Substitutions in a nanobody against limpet L-dopachrome isomerase

The surface covered by this nanobody lies mainly on two helical stretches of L-dopachrome isomerase from Patellogastropoda, the true limpets. Together with nearby loops, they present a mixture of hydrophobic, polar and charged side chains.

Target sequence: MVNVCAVLKTNVHEKSIQKDFLSKFSDFLVTLTGADLKNITLELYTDVTMMRAGTTAPMLNIDFVHNSPQIDQTSKYEYANKITQFICIHLHIPEDRLQQKVDDELHYINNSQTKIHRTNRTW

Starting nanobody: QVQLVESGGGSVQAGGSLRLSCAASGSTFRILNMGWFRQAPGKEREGVAALNTVSGVTYYANSVKGRFTVSLDNAKNTVYLQMNSLKPEDTALYYCAAEGLEDFSSYPFGNFGYWGQGTQVTVSA

Modelled complex:
Amino acid sequence: MVNVCAVLKTNVHEKSIQKDFLSKFSDFLVTLTGADLKNITLELYTDVTMMRAGTTAPMLNIDFVHNSPQIDQTSKYEYANKITQFICIHLHIPEDRLQQKVDDELHYINNSQTKIHRTNRTW
Amino acid sequence: QVQLVESGGGSVQAGGSLRLSCAASGSTFRILNMGWFRQAPGKEREGVAALNTVSGVTYYANSVKGRFTVSLDNAKNTVYLQMNSLKPEDTALYYCAAEGLEDFSSYPFGNFGYWGQGTQVTVSA
Repeated sequence: MVNVCAVLKTNVHEKSIQKDFLSKFSDFLVTLTGADLKNITLELYTDVTMMRAGTTAPMLNIDFVHNSPQIDQTSKYEYANKITQFICIHLHIPEDRLQQKVDDELHYINNSQTKIHRTNRTW
Repeated sequence: QVQLVESGGGSVQAGGSLRLSCAASGSTFRILNMGWFRQAPGKEREGVAALNTVSGVTYYANSVKGRFTVSLDNAKNTVYLQMNSLKPEDTALYYCAAEGLEDFSSYPFGNFGYWGQGTQVTVSA
């Protein structure tokens, strides 16, 4: 059972974001990770006061937390790249102003007696 | 910006096998899914097989399940279609196609925006 949590924080105004962005992103993550839609949690924070490299030009931070066994230390860069490109294309964020953290601290035991348990480790 | 080049088409007797290849070049980072469509004379184009280039998850049309296998060589950005137990009804023009991130659809054969020129497969009785 694959679970995904993604938190997006951006200084882009909510009116600049298509109404269906979250549903499209959810469907994209289903396709990318194999997670069931019901196991995807998305949070989008718009109009955030943020700065990078001394400028407040459009930017976005994403924290991507998962328990997918297919996303390991080598494959995570491929997943992160596709996620970055999806966001850049749909939210019109320059790639050099998007940062992504990929964290596998969301642990699930995928057997008939599955326990859901989350470990938050951030720096 | 993405170019797709097919190869491997040809003629074969029923029961035979063929392997199609499709190499992607250009802005390949935009590609999420790659796959194969076919169009038989007098019929609409249909999806045959596809895979997610990151997860490796595959999709097959019911008419080809168990006979066709789609696979990916990540190092060469090349997708293959191994076609076994070919039947006369598999005769068609086969197209390599790719779904880009910009036009993503939740449907397995939904919104493929990049296409090759097609390669003919002919299966004689």

Nothing was measured in the laboratory: all structures and outcomes were computed. Residues are numbered sequentially along each chain, not by an antibody scheme. Each trial altered the template, meaning the best design so far, in its binding loops, CDR1 to CDR3. Substituted residues are always the nanobody's, and the residues they touch are the target's.

The first trial changed serine 106 to alanine in CDR3. The starting design could not be placed reliably, so the serine had no known partners. Computed binding went up, and the variant became the template. Ala106 rested against the target's Asp27 and Val30, suggesting that a methyl group suited this helix surface better than a hydroxyl.

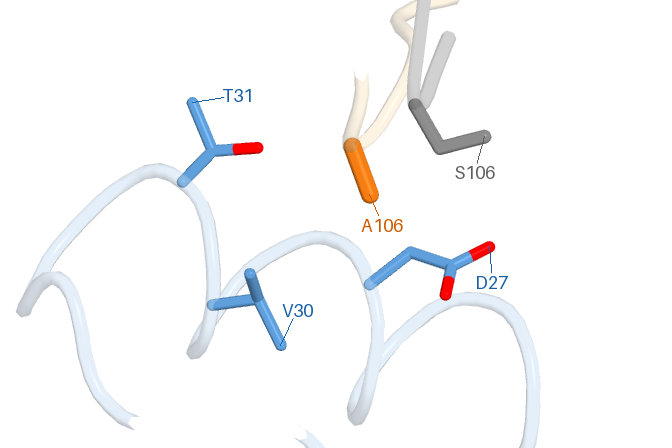
Serine 106 to alanine, with the old side chain gray, the new one orange, and the target's Asp27, Val30 and Thr31 blue. Dashes in these pictures mark polar contacts in a single prediction; a bond that most other predictions lack is treated as absent in the text.

Next came asparagine 33 to leucine in CDR1, where the asparagine only grazed the target's Thr31. The substitution was predicted to be harmless but was not kept. Leucine grazed the same residue, probably too lightly for its chemistry to matter.

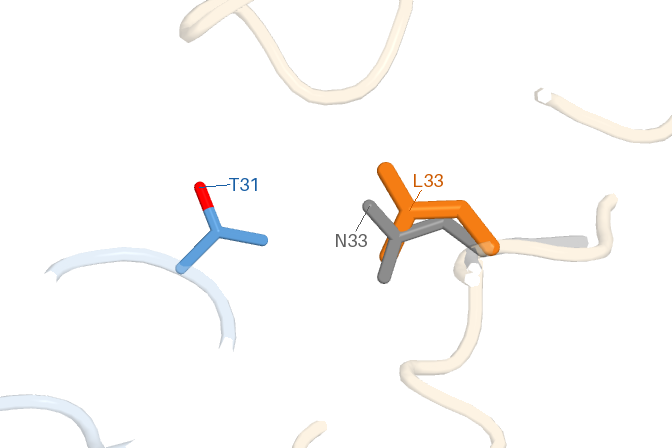
Asparagine 33 to leucine, beside the target's Thr31.

The third trial paired arginine 30 to asparagine in CDR1 with glutamate 102 to aspartate in CDR3. Both original residues brushed the target's Ile89, and Glu102 also brushed His90. The result was a predicted loss, with no dependable placement. Shorter side chains may have lost their reach, though such faint contacts explain little.

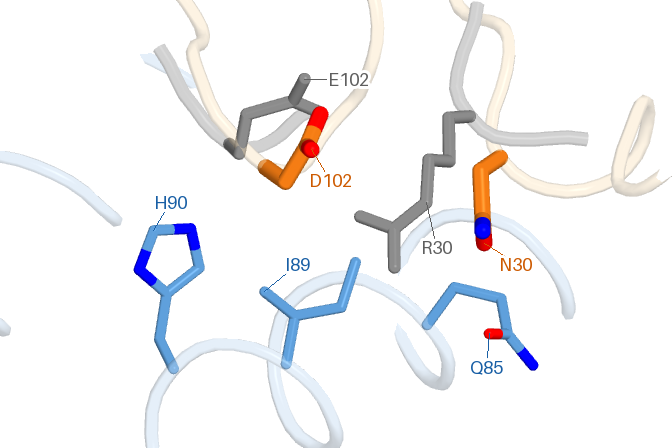
Arginine 30 to asparagine and glutamate 102 to aspartate, with the target's Gln85, Ile89 and His90.

The fourth trial combined phenylalanine 29 to serine in CDR1 with glutamate 99 to glutamine in CDR3. Phe29 lay against the target's Gln85 and hydrogen-bonded through its backbone to Lys82, while Glu99 had no lasting partner. The pair was predicted to be advantageous and entered the template. Ser29 kept the backbone bond but lost the packing, and Gln99 found no partner either. The contacts do not account for the gain.

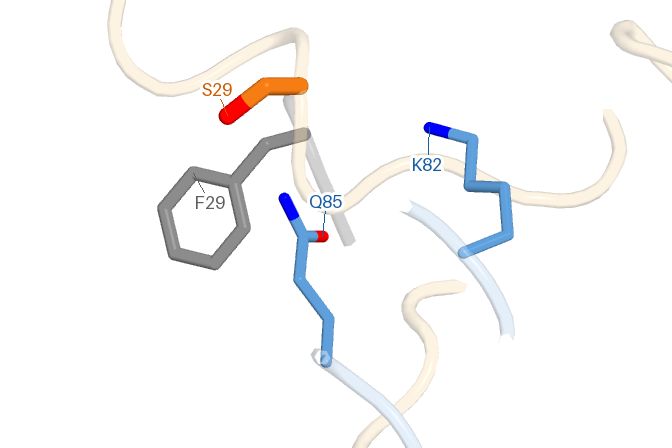
Phenylalanine 29 to serine, with the target's Lys82 and Gln85.

In the fifth trial, serine 55 to tyrosine in CDR2 accompanied leucine 101 to phenylalanine in CDR3. Ser55 skimmed the target's Thr31, Leu32, Gln70 and Tyr79. Leu101 leaned on Phe28 and Gln85 and made a backbone hydrogen bond to His90. Computed binding went down sharply, and the placement became uncertain. Either new ring may have crowded the interface.

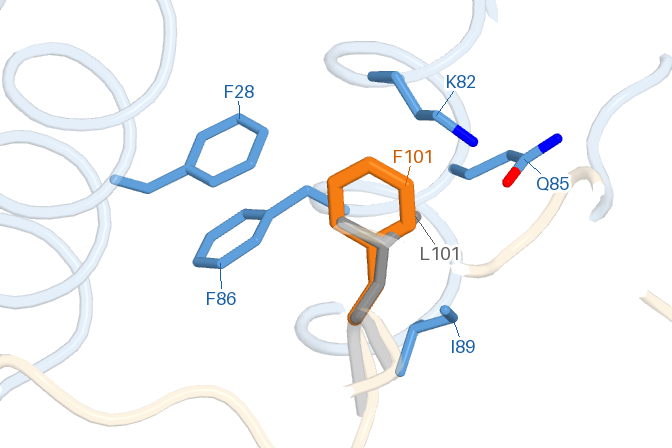
Leucine 101 to phenylalanine, overlaid on the earlier pose, with the target's Phe28, Lys82, Gln85, Phe86 and Ile89.

The sixth trial joined threonine 28 to serine in CDR1 with phenylalanine 104 to tyrosine in CDR3. Thr28 just reached the target's Lys82, whereas Phe104 nestled among Lys24, Asp27, Phe28, Thr31 and Phe86. This was predicted to be harmful. Ser28 behaved like the threonine. Tyr104 hydrogen-bonded to Thr31 and the backbone of Asp27 but left Lys24 and Phe86. The nanobody's Leu32 gained Thr31, and its Ala106 lost Asp27. The new bonds may not have repaid the lost packing.

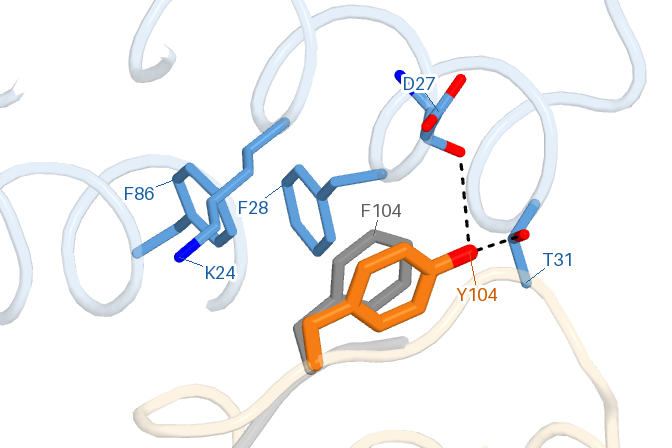
Phenylalanine 104 to tyrosine, among the target's Lys24, Asp27, Phe28, Thr31 and Phe86.

The seventh trial tested valine 54 to tyrosine in CDR2 with phenylalanine 104 to glutamine. Val54 sat against the target's Leu32, Glu78, Tyr79 and Lys82, and Phe104 occupied the patch around Phe28. A large predicted loss followed, leaving no trustworthy pose. Tyrosine may have been too big for the valine's niche, but the two effects could not be separated.

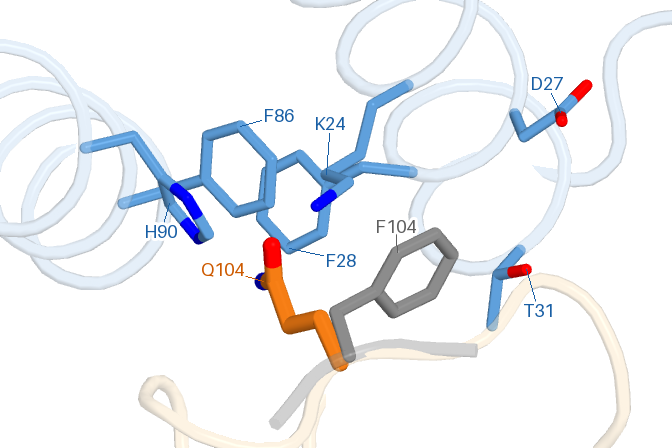
Phenylalanine 104 to glutamine, overlaid on the earlier pose, with target residues including Phe28, Thr31 and Phe86.

The eighth trial changed leucine 32 to valine in CDR1, where the leucine pressed on the target's Phe28. It was predicted to be damaging. Valine scarcely reached that ring, and the nanobody's Leu101 lost its backbone bond to His90. Being a carbon shorter probably weakened the hydrophobic contact.

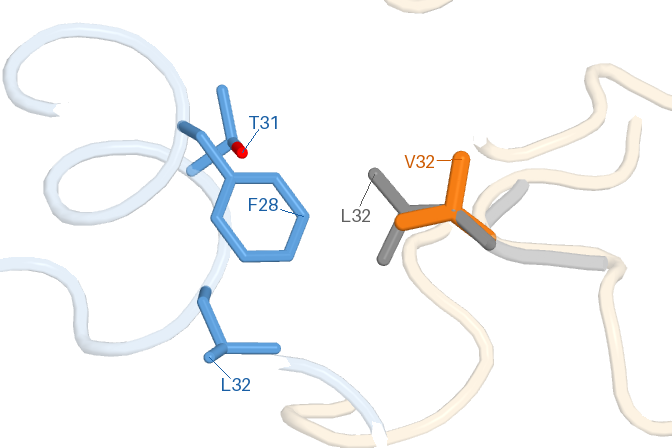
Leucine 32 to valine, facing the target's Phe28, Thr31 and Leu32.

The ninth trial made two CDR2 substitutions, asparagine 52 to leucine and valine 57 to threonine. Asn52 hydrogen-bonded to the backbone of the target's Thr31, and Val57 touched nothing consistently. Computed binding went up, and both were carried forward. Leu52 lay against Thr31 and Thr57 brushed Gln70, although Val54 lost the target's Leu32. Nonpolar packing at Thr31, a polar neighbor for Gln70, or both may have helped.

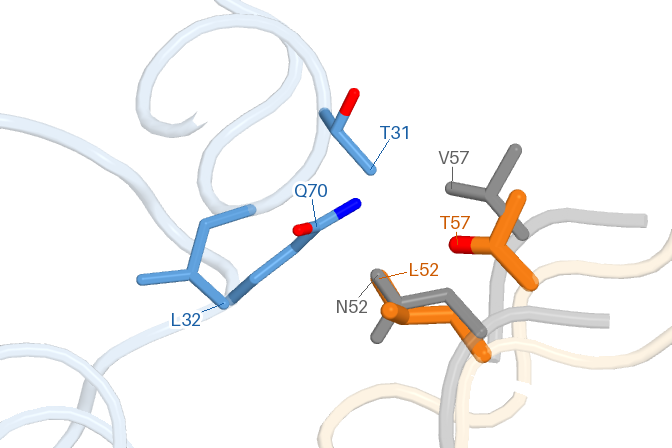
Asparagine 52 to leucine and valine 57 to threonine, with the target's Thr31, Leu32 and Gln70.

The tenth trial changed phenylalanine 104 to asparagine, removing a ring that now touched the target's Asp27, Phe28, Thr31 and Phe86. It was predicted to be tolerated, and the template stayed as it was. Asn104 lay against Lys24 instead. The nanobody's Leu32 gained Thr31 and Lys82, and its Val54 regained the target's Leu32, while its Ile31 lost a backbone bond to Lys82. Packing elsewhere seemingly compensated for the ring.

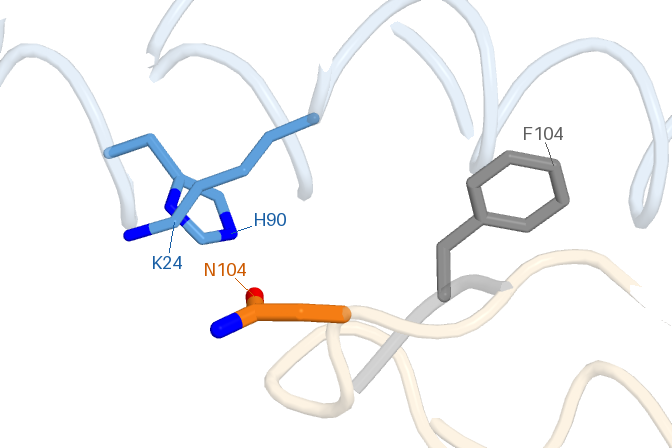
Phenylalanine 104 to asparagine, with the old binder overlaid on the new pose near the target's Lys24 and His90.

The eleventh trial combined leucine 32 to isoleucine with phenylalanine 104 to tyrosine, both at positions touching the target's Phe28. Computed binding fell steeply, and no convincing pose emerged. Isoleucine, like valine, branches close to the backbone and may have fitted poorly, though the tyrosine could share the blame.

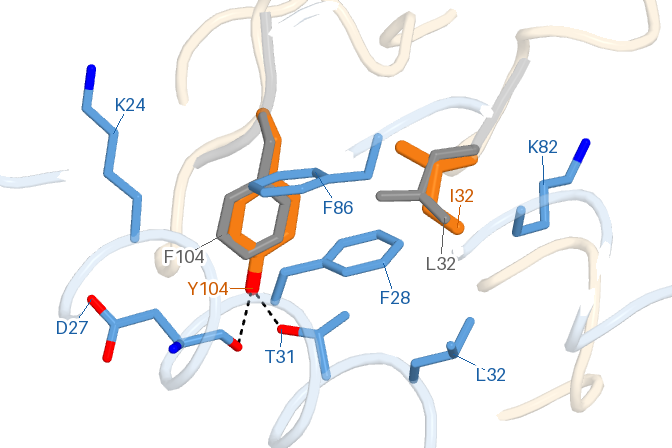
Leucine 32 to isoleucine and phenylalanine 104 to tyrosine, with target residues including Phe28, Thr31, Lys82 and Phe86.

The twelfth trial paired leucine 32 to tyrosine with threonine 53 to valine in CDR2. The leucine met the target's Phe28, and the threonine lightly touched Lys82. The pair was predicted to be very harmful and could not be placed reliably. Excess bulk at 32 or the missing hydroxyl at 53 might have been responsible.

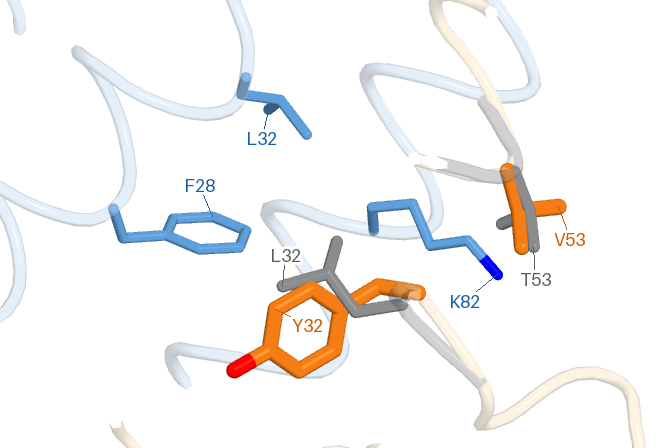
Leucine 32 to tyrosine and threonine 53 to valine, overlaid on the earlier pose, with the target's Phe28, Leu32 and Lys82.

The thirteenth trial changed phenylalanine 104 to tryptophan, in the patch formed by the target's Asp27, Phe28, Thr31 and Phe86. This alone brought a large predicted loss and an uncertain placement. The double ring was probably too large for a site that had accepted phenylalanine and asparagine.

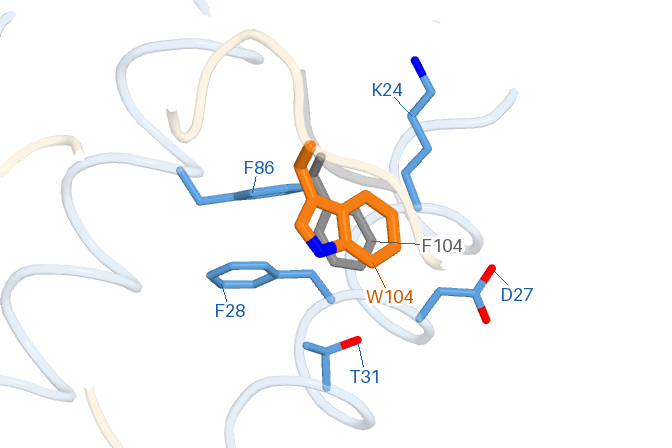
Phenylalanine 104 to tryptophan, with the target's Lys24, Asp27, Phe28, Thr31 and Phe86.

The fourteenth trial took threonine 57 to valine and phenylalanine 104 to tyrosine. Thr57 brushed the target's Gln70, and Phe104 held the same patch. Computed binding dropped far below the template's. Val57 left Gln70, and Val54 lost Lys82. Tyr104 again bonded to the backbone of Asp27 and lost Phe86, perhaps because its hydroxyl drew the ring out of position.

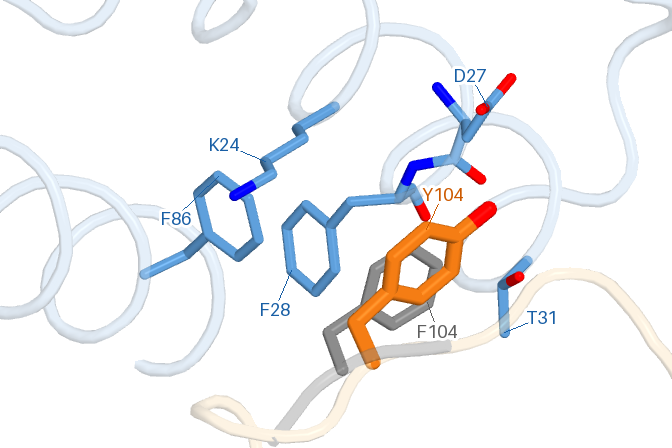
Phenylalanine 104 to tyrosine, beside the target's Lys24, Asp27, Phe28, Thr31 and Phe86.

The fifteenth trial combined leucine 101 to serine with phenylalanine 104 to tyrosine. Leu101 lay against the target's Phe28, Lys82 and Gln85, with a backbone bond to His90, and Phe104 shared Phe28 with it. The pair was predicted to be helpful and was kept. The nanobody shifted: Ser101 had no persistent partner, while Tyr104 met Phe28, Thr31 and Phe86 without bonding to Asp27. The nanobody's Leu32, Val54 and Ser55 gained the target's Lys82, Leu32 and Thr33, respectively, while its Ile31 lost the backbone bond to Lys82. The smaller serine may have allowed a pose that accommodated tyrosine, but it was never tried alone.

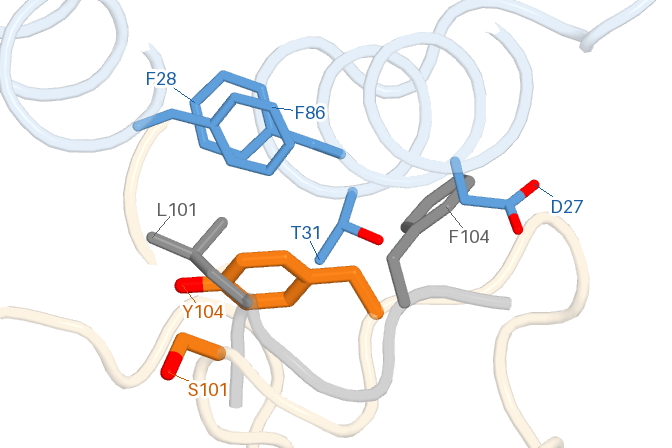
Leucine 101 to serine and phenylalanine 104 to tyrosine, with the old binder overlaid on the new pose by the target's Asp27, Phe28, Thr31 and Phe86.

That variant was the best overall, carrying Ser29, Leu52, Thr57, Gln99, Ser101, Tyr104 and Ala106. Its predicted binding was far better than the start's, and its interface was modelled with moderate confidence.

Final nanobody: QVQLVESGGGSVQAGGSLRLSCAASGSTSRILNMGWFRQAPGKEREGVAALLTVSGTTYYANSVKGRFTVSLDNAKNTVYLQMNSLKPEDTALYYCAAQGSEDYSAYPFGNFGYWGQGTQVTVSA

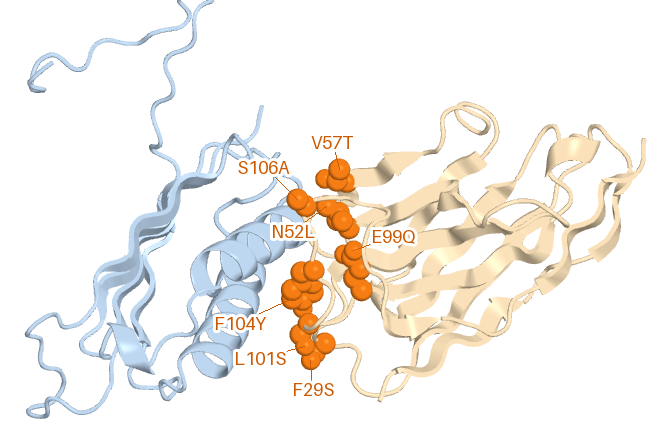
The final complex, with the target pale blue, the nanobody pale orange and the substituted side chains as orange spheres.

Against this target, the predictions favored moderately sized, largely hydrophobic side chains at the center of the interface. These were leucine at nanobody position 32 against the target's Phe28, Leu32 and Lys82, leucine at 52 against Thr31, and valine at 54 among Leu32, Glu78, Tyr79 and Lys82. At 104, a single ring covered Phe28, Thr31 and Phe86, although asparagine was tolerated and tyrosine was favored only alongside Ser101. Around this center, the nanobody's Arg30, Ser55 and Ala106 met the target's Ile89, Thr33 and Leu37, respectively, while the backbones of Ser29 and Ser105 hydrogen-bonded to Lys82 and Thr31. The predictions argued most directly against valine at 32 and tryptophan at 104. On the weaker evidence of paired substitutions, they also discouraged isoleucine at 32 and new aromatic rings at 32, 54, 55 and 101.